Client: Which surface of the target does this nanobody cover?

Consultant: A patch made mostly of loops, with a few strand residues, on a YkuS family protein from Negativicutes. Every structure and outcome here is computed, with no experimental confirmation.

Client: The target sequence is: MRLISVETGLNEVKAHLKNCGYEVVDMGQCFRPVEATVYTGERSGATYSARSAENTVLVNAAGLTPEQVATELADKI

The starting nanobody is: EVQLVESGGGLVQPGGSLTLSCAASGFTVSTWLMAWYRQAPGKKRELVAGVRRDGITKYMDSVKGRFTISRDNAKNSVYLQMNSLRAEDTAVYYCAAWEYEGDIQIAYYWGQGTLVTVSS

Here is the predicted structure of the unmutated complex.
């Protein structure tokens, strides 16, 4: 089962991803490697582009439906 | 560049003790979530012990009371003190780190691993 970290408060996104077969945890409370992190908000674009030795995919859920988040996850992981 | 370098593994008899070290560079260990994992042959990698940014520790049930995770900010290192070692503790031990931007966990990193063998 693929492990996804999701921002606290994105309850519809969490529920949808669980229904898709993902295991979902809240951000910052898990000692397990996650395949992706789903969050909202603006990020500095320069901080994500050349991460060595990491396997975490970032998905910004702002402006997306839970279904669109799941699609982007499937495309990226 | 983030790097994690484990050391301190070796051969030890049952009931013995060993201290593993994880020297970190490229970040400050107290600002990230740090952990030790282990992987025995034919088994999946499993969490052994972790320490949160706020200092709260977690241990797998089988090592509670025997293992202690700690941080040393002056040396930018994380340690695993292993006491009362058993044959089932035999594994490659990996240092792991989770990078944060604010409250968002954005990446994770593994070290190369250090082998611990518990055998008479």
């Amino acid at each position: 089962m693929r492990l996804i970290s999701v921002e606290t408060g994105l309850n519809e996104v969490k529920a949808h991803l669980k229904n898709c077969g993902y295991e979902v945890v809240d951000m910052g409370q898990c000692f397990r490697p996650v395949e992706a992190t789903v969050y909202t908000g603006e990020r500095s674009g320069a901080t994500y582009s050349a991460r060595s030795a990491e396997n975490t995919v970032l998905v910004n859920a702002a402006g997306l439906t839970p279904e669109q988040v799941a699609t982007e996850l499937a495309d990226k992981i | 560049e983030v790097q994690l370098v484990e050391s301190g593994g070796g051969l030890v008899q049952p009931g013995g003790s060993l201290t593993l070290s994880c020297a970190a560079s490229g970040f400050t260990v107290s600002t990230w979530l740090m952990a030790w994992y282990r992987q025995a042959p034919g088994k999946k990698r499993e969490l052994v012990a972790g320490v949160r940014r706020d200092g709260i520790t977690k241990y797998m049930d089988s090592v509670k009371g025997r293992f202690t995770i700690s941080r040393d900010n002056a040396k930018n290192s994380v340690y695993l003190q292993m006491n009362s070692l058993r044959a089932e503790d035999t594994a490659v031990y990996y240092c792991a780190a989770w990078e944060y931007e604010g409250d968002i966990q954005i990446a994770y990193y593994w070290g190369q691993g250090t082998l611990v063998t518990v055998s008479s």

Numbering runs sequentially along each chain, without an antibody scheme. What happens on changing the binder's tryptophan 98 to methionine and alanine 107 to asparagine?

Consultant: A large predicted gain, making this mutant the best design so far. The starting nanobody has no reliable placement on the target. Now, in CDR3, Met98 rests against the target's Phe31 and Pro33, while Asn107 hydrogen-bonds to the target backbone at Asn55. A flexible hydrophobic chain may fit those rings better than bulky tryptophan, and an amide offers bonding that alanine lacks, but neither change can take sole credit.

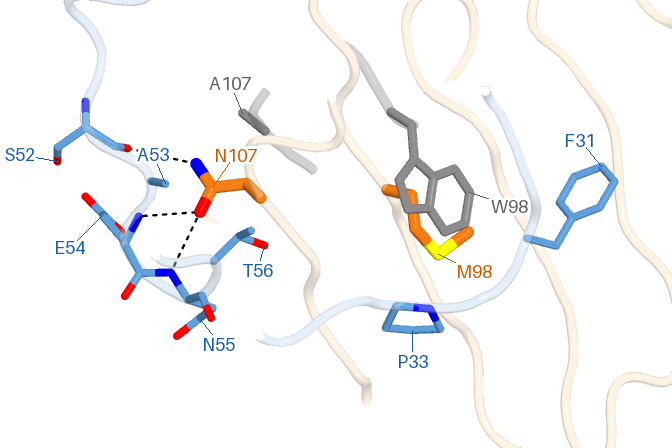
Tryptophan 98 to methionine and alanine 107 to asparagine near target Phe31, Pro33 and Asn55, with old side chains gray, new ones orange and target residues blue. Here and below, any dashes link polar atoms that lie close in one sampled model; the text follows the consensus of the predictions, so the two can differ.

Client: Building on that, what about arginine 52 to isoleucine with tyrosine 100 to phenylalanine?

Consultant: The pair is predicted to impair binding and is dropped. Position 52, in CDR2, meets target Phe31 either way. In CDR3, Tyr100 lies against target Gly28 and Gln29 and hydrogen-bonds to the Cys30 backbone, whereas phenylalanine only grazes that loop. The missing hydroxyl is a plausible cause, though it is not isolated.

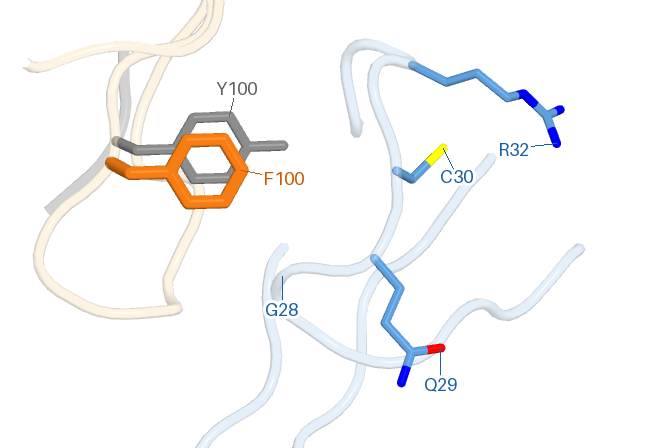
Tyrosine 100 to phenylalanine, beside target Gly28, Gln29 and Cys30.

Client: And glycine 102 to histidine?

Consultant: The calculation disfavors it. The backbone of this CDR3 glycine hydrogen-bonds to target Gln29. Histidine loses that bond and merely brushes target Arg43, while binder Asp103 leaves target Gly28. Glycine may permit a loop shape that histidine resists.

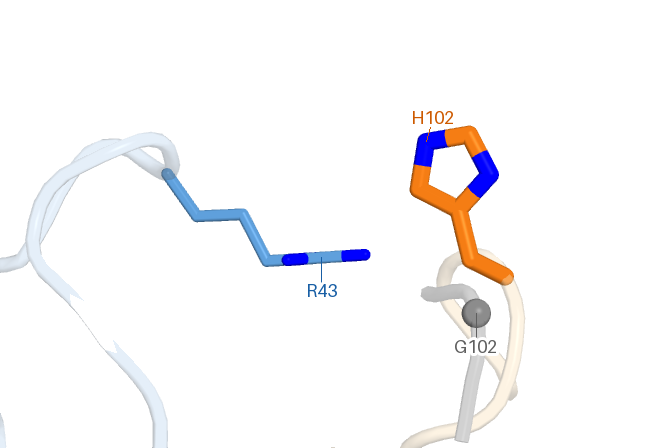
Glycine 102 to histidine near target Arg43, with the old binder overlaid on the new pose.

Client: Tyrosine 100 to aspartate, with glutamine 105 to isoleucine?

Consultant: That brings a large predicted loss, leaving no dependable pose. Gln105, in CDR3, normally hydrogen-bonds to the target backbone at Arg32 and Val34 and lies against Pro33 and Val34. Isoleucine's side chain cannot make those bonds, and aspartate lacks tyrosine's ring and reach, so either could be responsible.

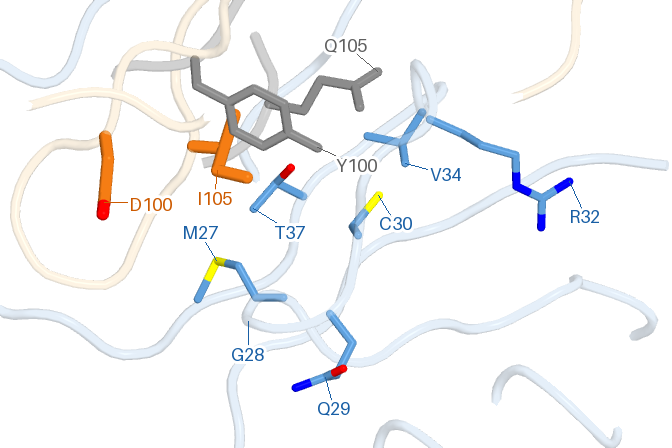
Glutamine 105 to isoleucine and tyrosine 100 to aspartate, with target Cys30, Arg32 and Val34.

Client: How about leucine 33 to asparagine and glycine 50 to asparagine?

Consultant: Together they are predicted to be strongly deleterious. Leu33, in CDR1, covers target Gln29, Cys30 and Phe31, but asparagine hardly reaches Phe31. Position 50, in CDR2, skims that residue before and after. The pose shifts, and binder Ala35, Tyr37 and Leu47 all lose contacts with it, suggesting that the polar amides disturb a hydrophobic pocket for the ring.

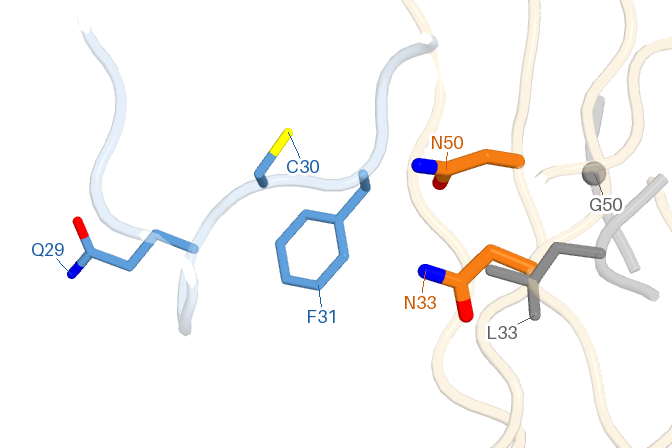
Leucine 33 to asparagine and glycine 50 to asparagine, beside target Gln29, Cys30 and Phe31.

Client: What does glycine 50 to serine do alone?

Consultant: It gives a predicted loss. Serine, like glycine, only skims target Phe31. Binder Met98 gains contact with target Arg32, but binder Leu33 leaves target Gln29 and Cys30, and binder Ala35 leaves Phe31. Even a small side chain may alter how the target loop sits.

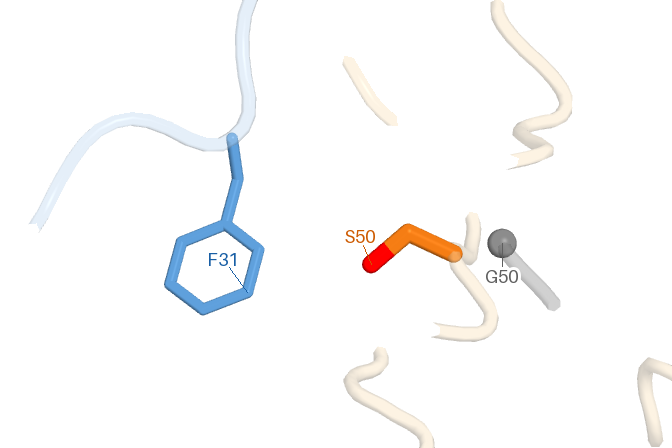
Glycine 50 to serine, next to target Phe31.

Client: Alanine 35 to leucine, valine 51 to tyrosine and isoleucine 104 to asparagine?

Consultant: This mutant is heavily disfavored by the calculation and cannot be placed reliably. Beforehand, Ala35 in CDR1 touches target Phe31, Val51 in CDR2 grazes it, and Ile104 in CDR3 rests on target Met27, Thr37 and Tyr39. Crowding the pocket and losing hydrophobic contact are both plausible causes.

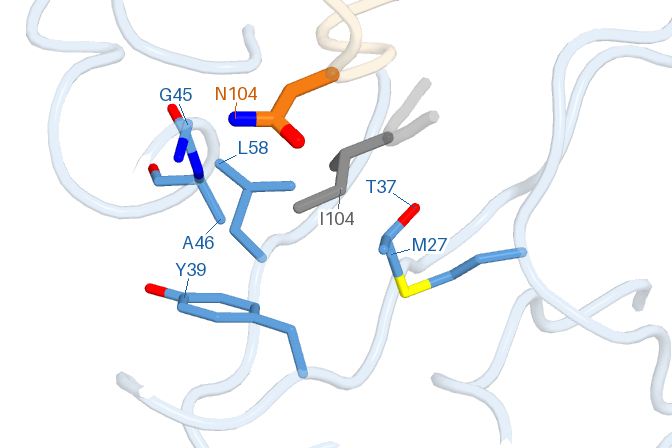
Isoleucine 104 to asparagine near target Met27, Thr37 and Tyr39, with the mutant overlaid on the earlier pose.

Client: And lysine 58 to tryptophan?

Consultant: It is predicted to impair binding severely. Lys58, in CDR2, lies against target Phe31, and with tryptophan no convincing pose remains. Lysine's slender hydrocarbon stem may line the pocket where a rigid double ring cannot fit.

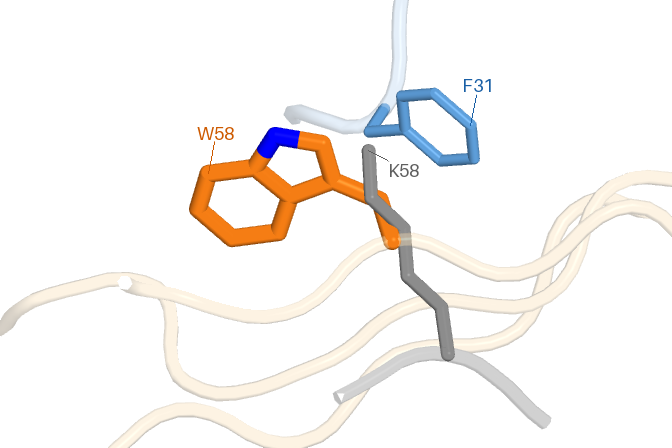
Lysine 58 to tryptophan, beside target Phe31.

Client: What about alanine 35 to glycine with isoleucine 104 to tyrosine?

Consultant: The result is a predicted loss. Tyr104 keeps target Met27 and Tyr39, trades Thr37 for Ser44 and Tyr48, and hydrogen-bonds to Glu7. However, Gly35 loses target Phe31, and binder Leu33 and Tyr100 lose contacts with the same loop. The new contacts apparently do not make up for a looser hold there.

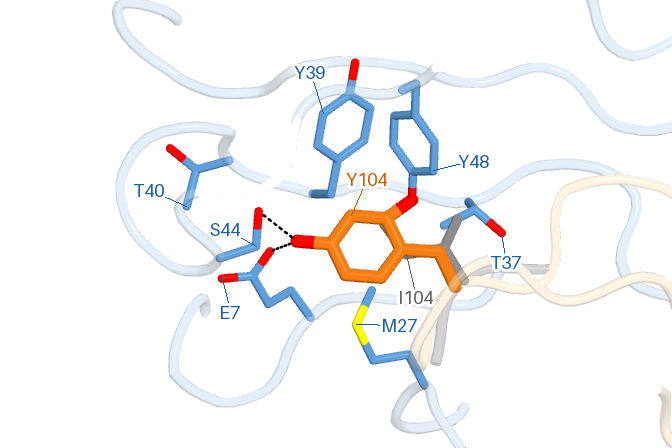
Isoleucine 104 to tyrosine, among target Glu7, Met27, Tyr39 and Tyr48.

Client: Asparagine 107 to isoleucine?

Consultant: That is predicted to be highly deleterious. The hydrogen bond to the target's Asn55 backbone goes, along with any reliable pose. Losing the amide, adding a branch close to the backbone, or both could explain it.

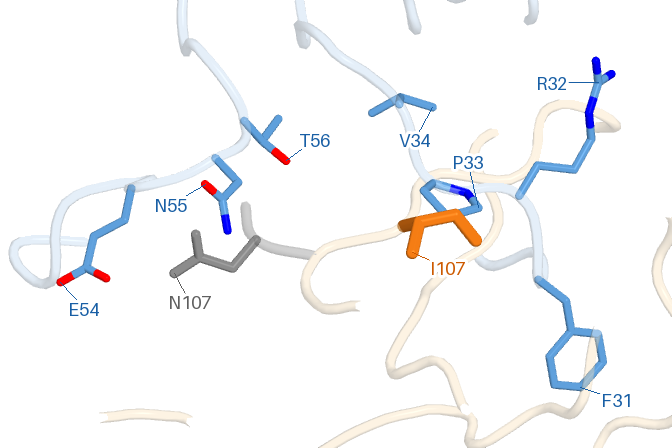
Asparagine 107 to isoleucine near target Glu54, Asn55 and Thr56, with the mutant overlaid on the earlier pose.

Client: How does glycine 50 to threonine fare?

Consultant: The calculation strongly disfavors it. Glycine sits at the edge of target Phe31, while threonine leaves the binder without a credible placement. Since the smaller serine costs less, space here is probably tight.

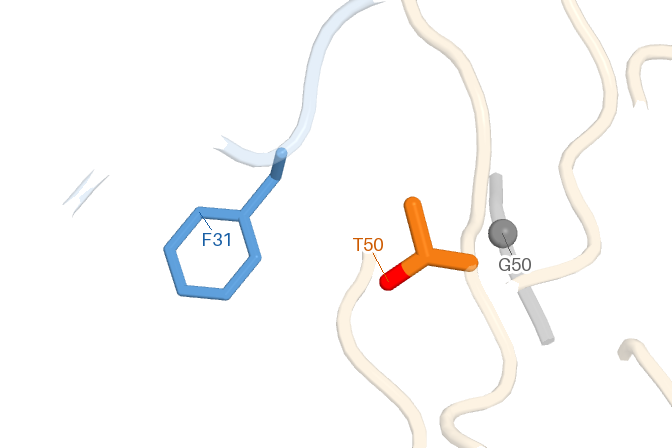
Glycine 50 to threonine, next to target Phe31.

Client: Methionine 98 to phenylalanine, with asparagine 107 to leucine?

Consultant: The pair is predicted to be neutral and is not kept. Phe98 retains target Phe31 and Pro33 and adds Arg32. Leu107 trades the bond to target Asn55 for contact with Glu54, and nearby binder residues lose contacts with target Val34, Thr37 and Leu58. So the amide at 107 seems dispensable, at least alongside Phe98.

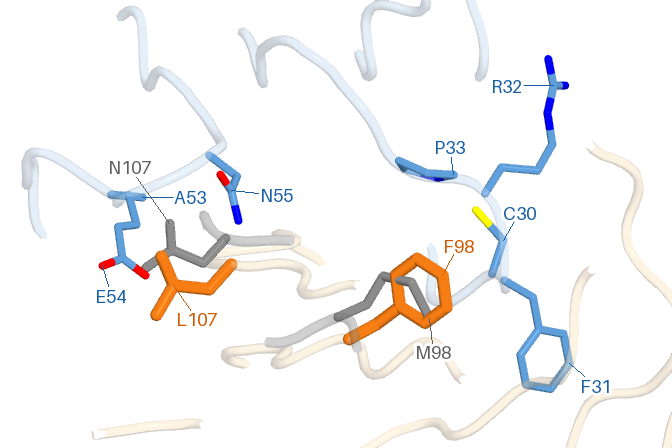
Methionine 98 to phenylalanine and asparagine 107 to leucine, with target Phe31, Pro33 and Glu54.

Client: And tyrosine 108 to phenylalanine?

Consultant: It is predicted to improve binding, and this mutant becomes the best design so far. The CDR3 ring moves from target Pro33, Val34 and Asn55 to Arg32 and Pro33, while its backbone still bonds to Asn55. The hydroxyl appears unnecessary, but other contacts lapse, including binder Ile106 with target Leu58, so the contacts do not explain the gain.

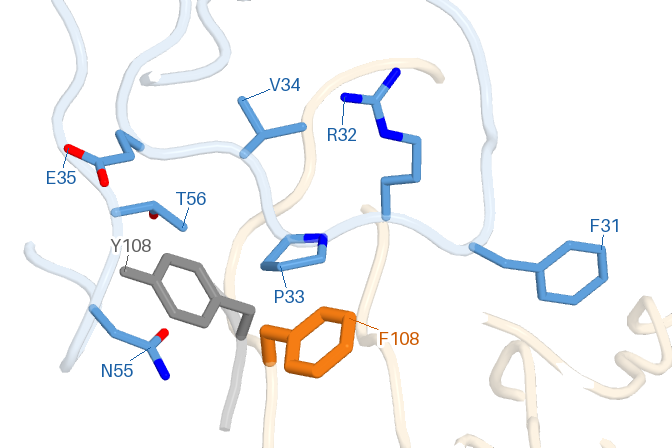
Tyrosine 108 to phenylalanine, among target Arg32, Pro33, Val34 and Asn55.

Client: From there, isoleucine 106 to threonine?

Consultant: That change is predicted to be deleterious. Ile106, in CDR3, now leans on target Arg51, whereas threonine only brushes Glu54 and Thr56. Binder Phe108 also leaves target Arg32. In this setting, the smaller, more polar side chain may fill the space less well.

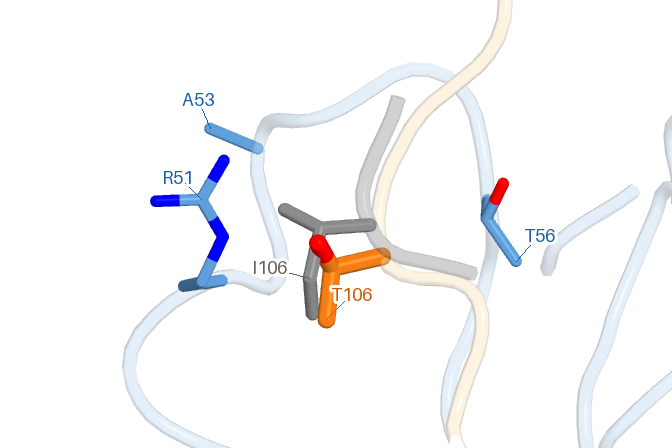
Isoleucine 106 to threonine, near target Arg51, Ala53 and Thr56.

Client: Isoleucine 106 to valine, asparagine 107 to glycine and phenylalanine 108 to alanine?

Consultant: A predicted loss follows. Val106 exchanges target Arg51 for Tyr48. Asn107 makes only glancing contacts in the best design so far, and Gly107 bonds through its backbone to target Thr56. Ala108 keeps target Pro33 but loses Arg32 and the bond to Asn55. Contacts appear elsewhere, yet trimming this stretch may leave it too flexible.

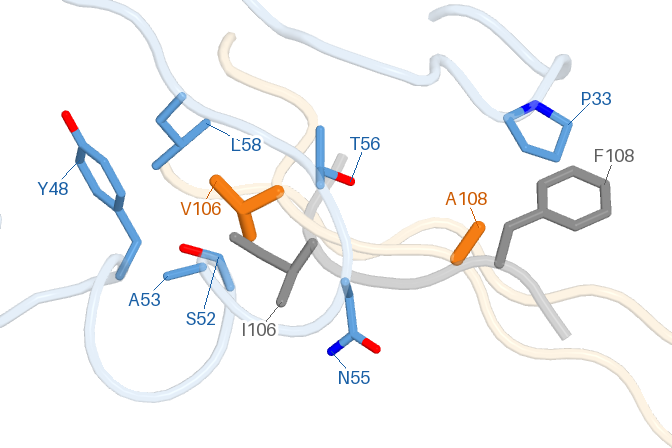
Isoleucine 106 to valine and phenylalanine 108 to alanine, with target Pro33, Tyr48 and Asn55.

Client: What about tryptophan 32 to phenylalanine, arginine 52 to lysine and isoleucine 106 to threonine?

Consultant: The calculation favors this combination, which becomes the best design so far. Position 32, in CDR1, has no lasting target contact either way, and Lys52 meets target Phe31 as arginine does. Thr106 moves from target Arg51 to Leu58. Binder Met98 regains target Pro33 and binder Tyr100 adds a bond to the target's Gly28 backbone, though binder Phe108 leaves target Arg32. Since Thr106 alone is disfavored, one or both companions probably matter.

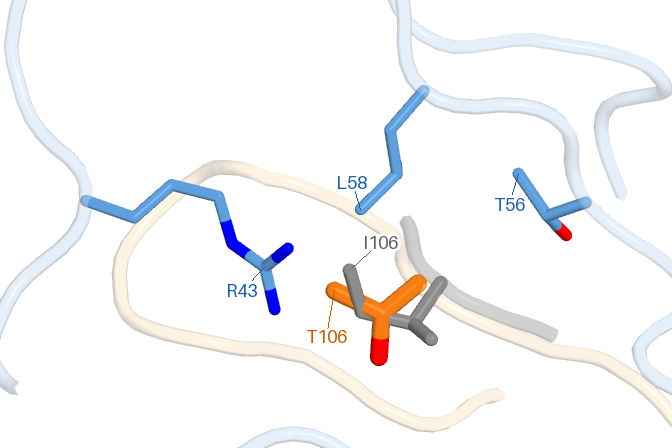
Isoleucine 106 to threonine near target Thr56 and Leu58, with the old binder overlaid on the new pose.

Client: On that background, tyrosine 100 to tryptophan, glutamine 105 to leucine and asparagine 107 to histidine?

Consultant: They are predicted to impair binding greatly, and no trustworthy pose survives. The replaced side chains all hydrogen-bond to the target backbone: Tyr100 at Gly28 and Cys30, Gln105 at Arg32 and Val34, and Asn107 at Asn55. Disturbing them together probably unseats CDR3.

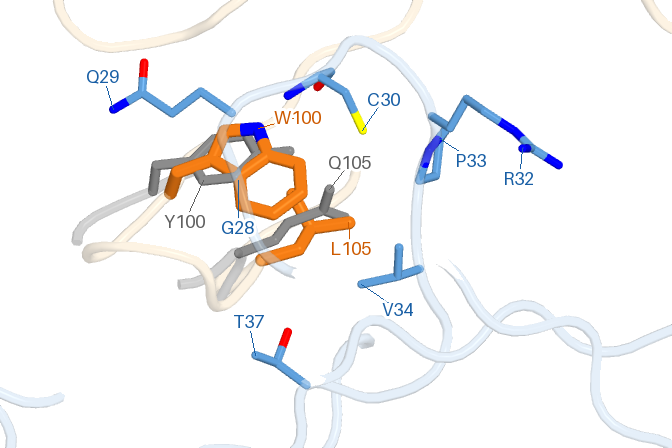
Glutamine 105 to leucine and tyrosine 100 to tryptophan near target Gly28, Cys30 and Val34, with the mutant overlaid on the earlier pose.

Client: Lysine 52 to histidine, tyrosine 100 to asparagine and glycine 102 to asparagine?

Consultant: The predicted loss is large, with no reliable placement. Beforehand, Lys52 touches target Phe31, while Tyr100 and Gly102 hold the target from Gly28 to Cys30. Asparagine may be too short at 100 or too restrictive at 102, but the effects cannot be separated.

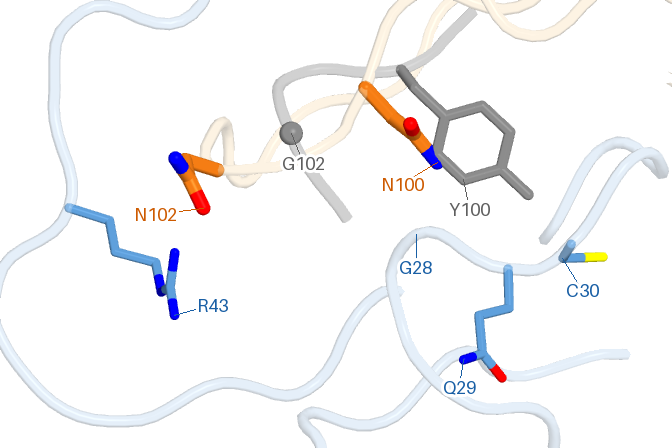
Tyrosine 100 to asparagine and glycine 102 to asparagine, beside target Gly28, Gln29, Cys30 and Arg43.

Client: Which design is best overall?

Consultant: The one carrying Phe32, Lys52, Met98, Thr106, Asn107 and Phe108. It shows a large predicted gain over the start, with moderate confidence in the modelled interface.

Its sequence is: EVQLVESGGGLVQPGGSLTLSCAASGFTVSTFLMAWYRQAPGKKRELVAGVKRDGITKYMDSVKGRFTISRDNAKNSVYLQMNSLRAEDTAVYYCAAMEYEGDIQTNFYWGQGTLVTVSS

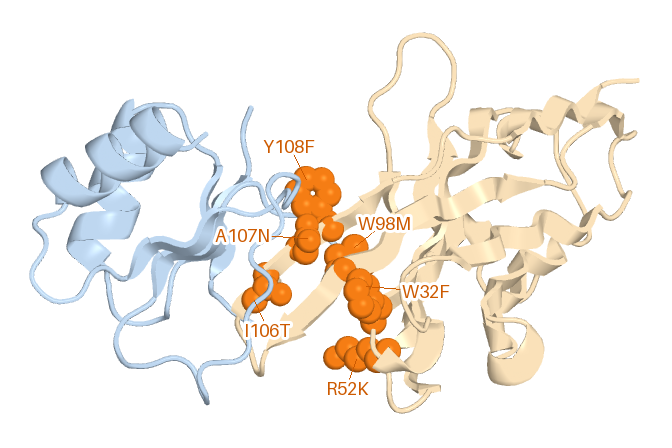
The final complex, with the target pale blue, the binder pale orange and side chains that differ from the start as orange spheres.

Client: So what does this target want from a binder?

Consultant: The predictions favor a snug pocket for target Phe31, lined by binder Leu33, Ala35, Leu47, Met98, Lys52 and Lys58, with framework Tyr37 bonding to the target backbone there. That suggests hydrophobic or long, flexible side chains around the ring, a small one at 35, and glycine at 50.

They also favor a CDR3 that hydrogen-bonds to exposed target backbone through Tyr100, Gln105 and, less strictly, Asn107. Gly102 appears to suit the loop's shape, hydrophobic Ile104 covers target Met27, Thr37 and Tyr39, and phenylalanine at 108 is preferred to tyrosine beside target Pro33. Thr106 is favored only in combination.

Single changes argue against serine or threonine at binder position 50, tryptophan at 58, histidine at 102 and isoleucine at 107. Combined changes suggest, less firmly, avoiding polar replacements for Leu33 or Ile104 and any loss of the backbone bonds made by Tyr100 and Gln105.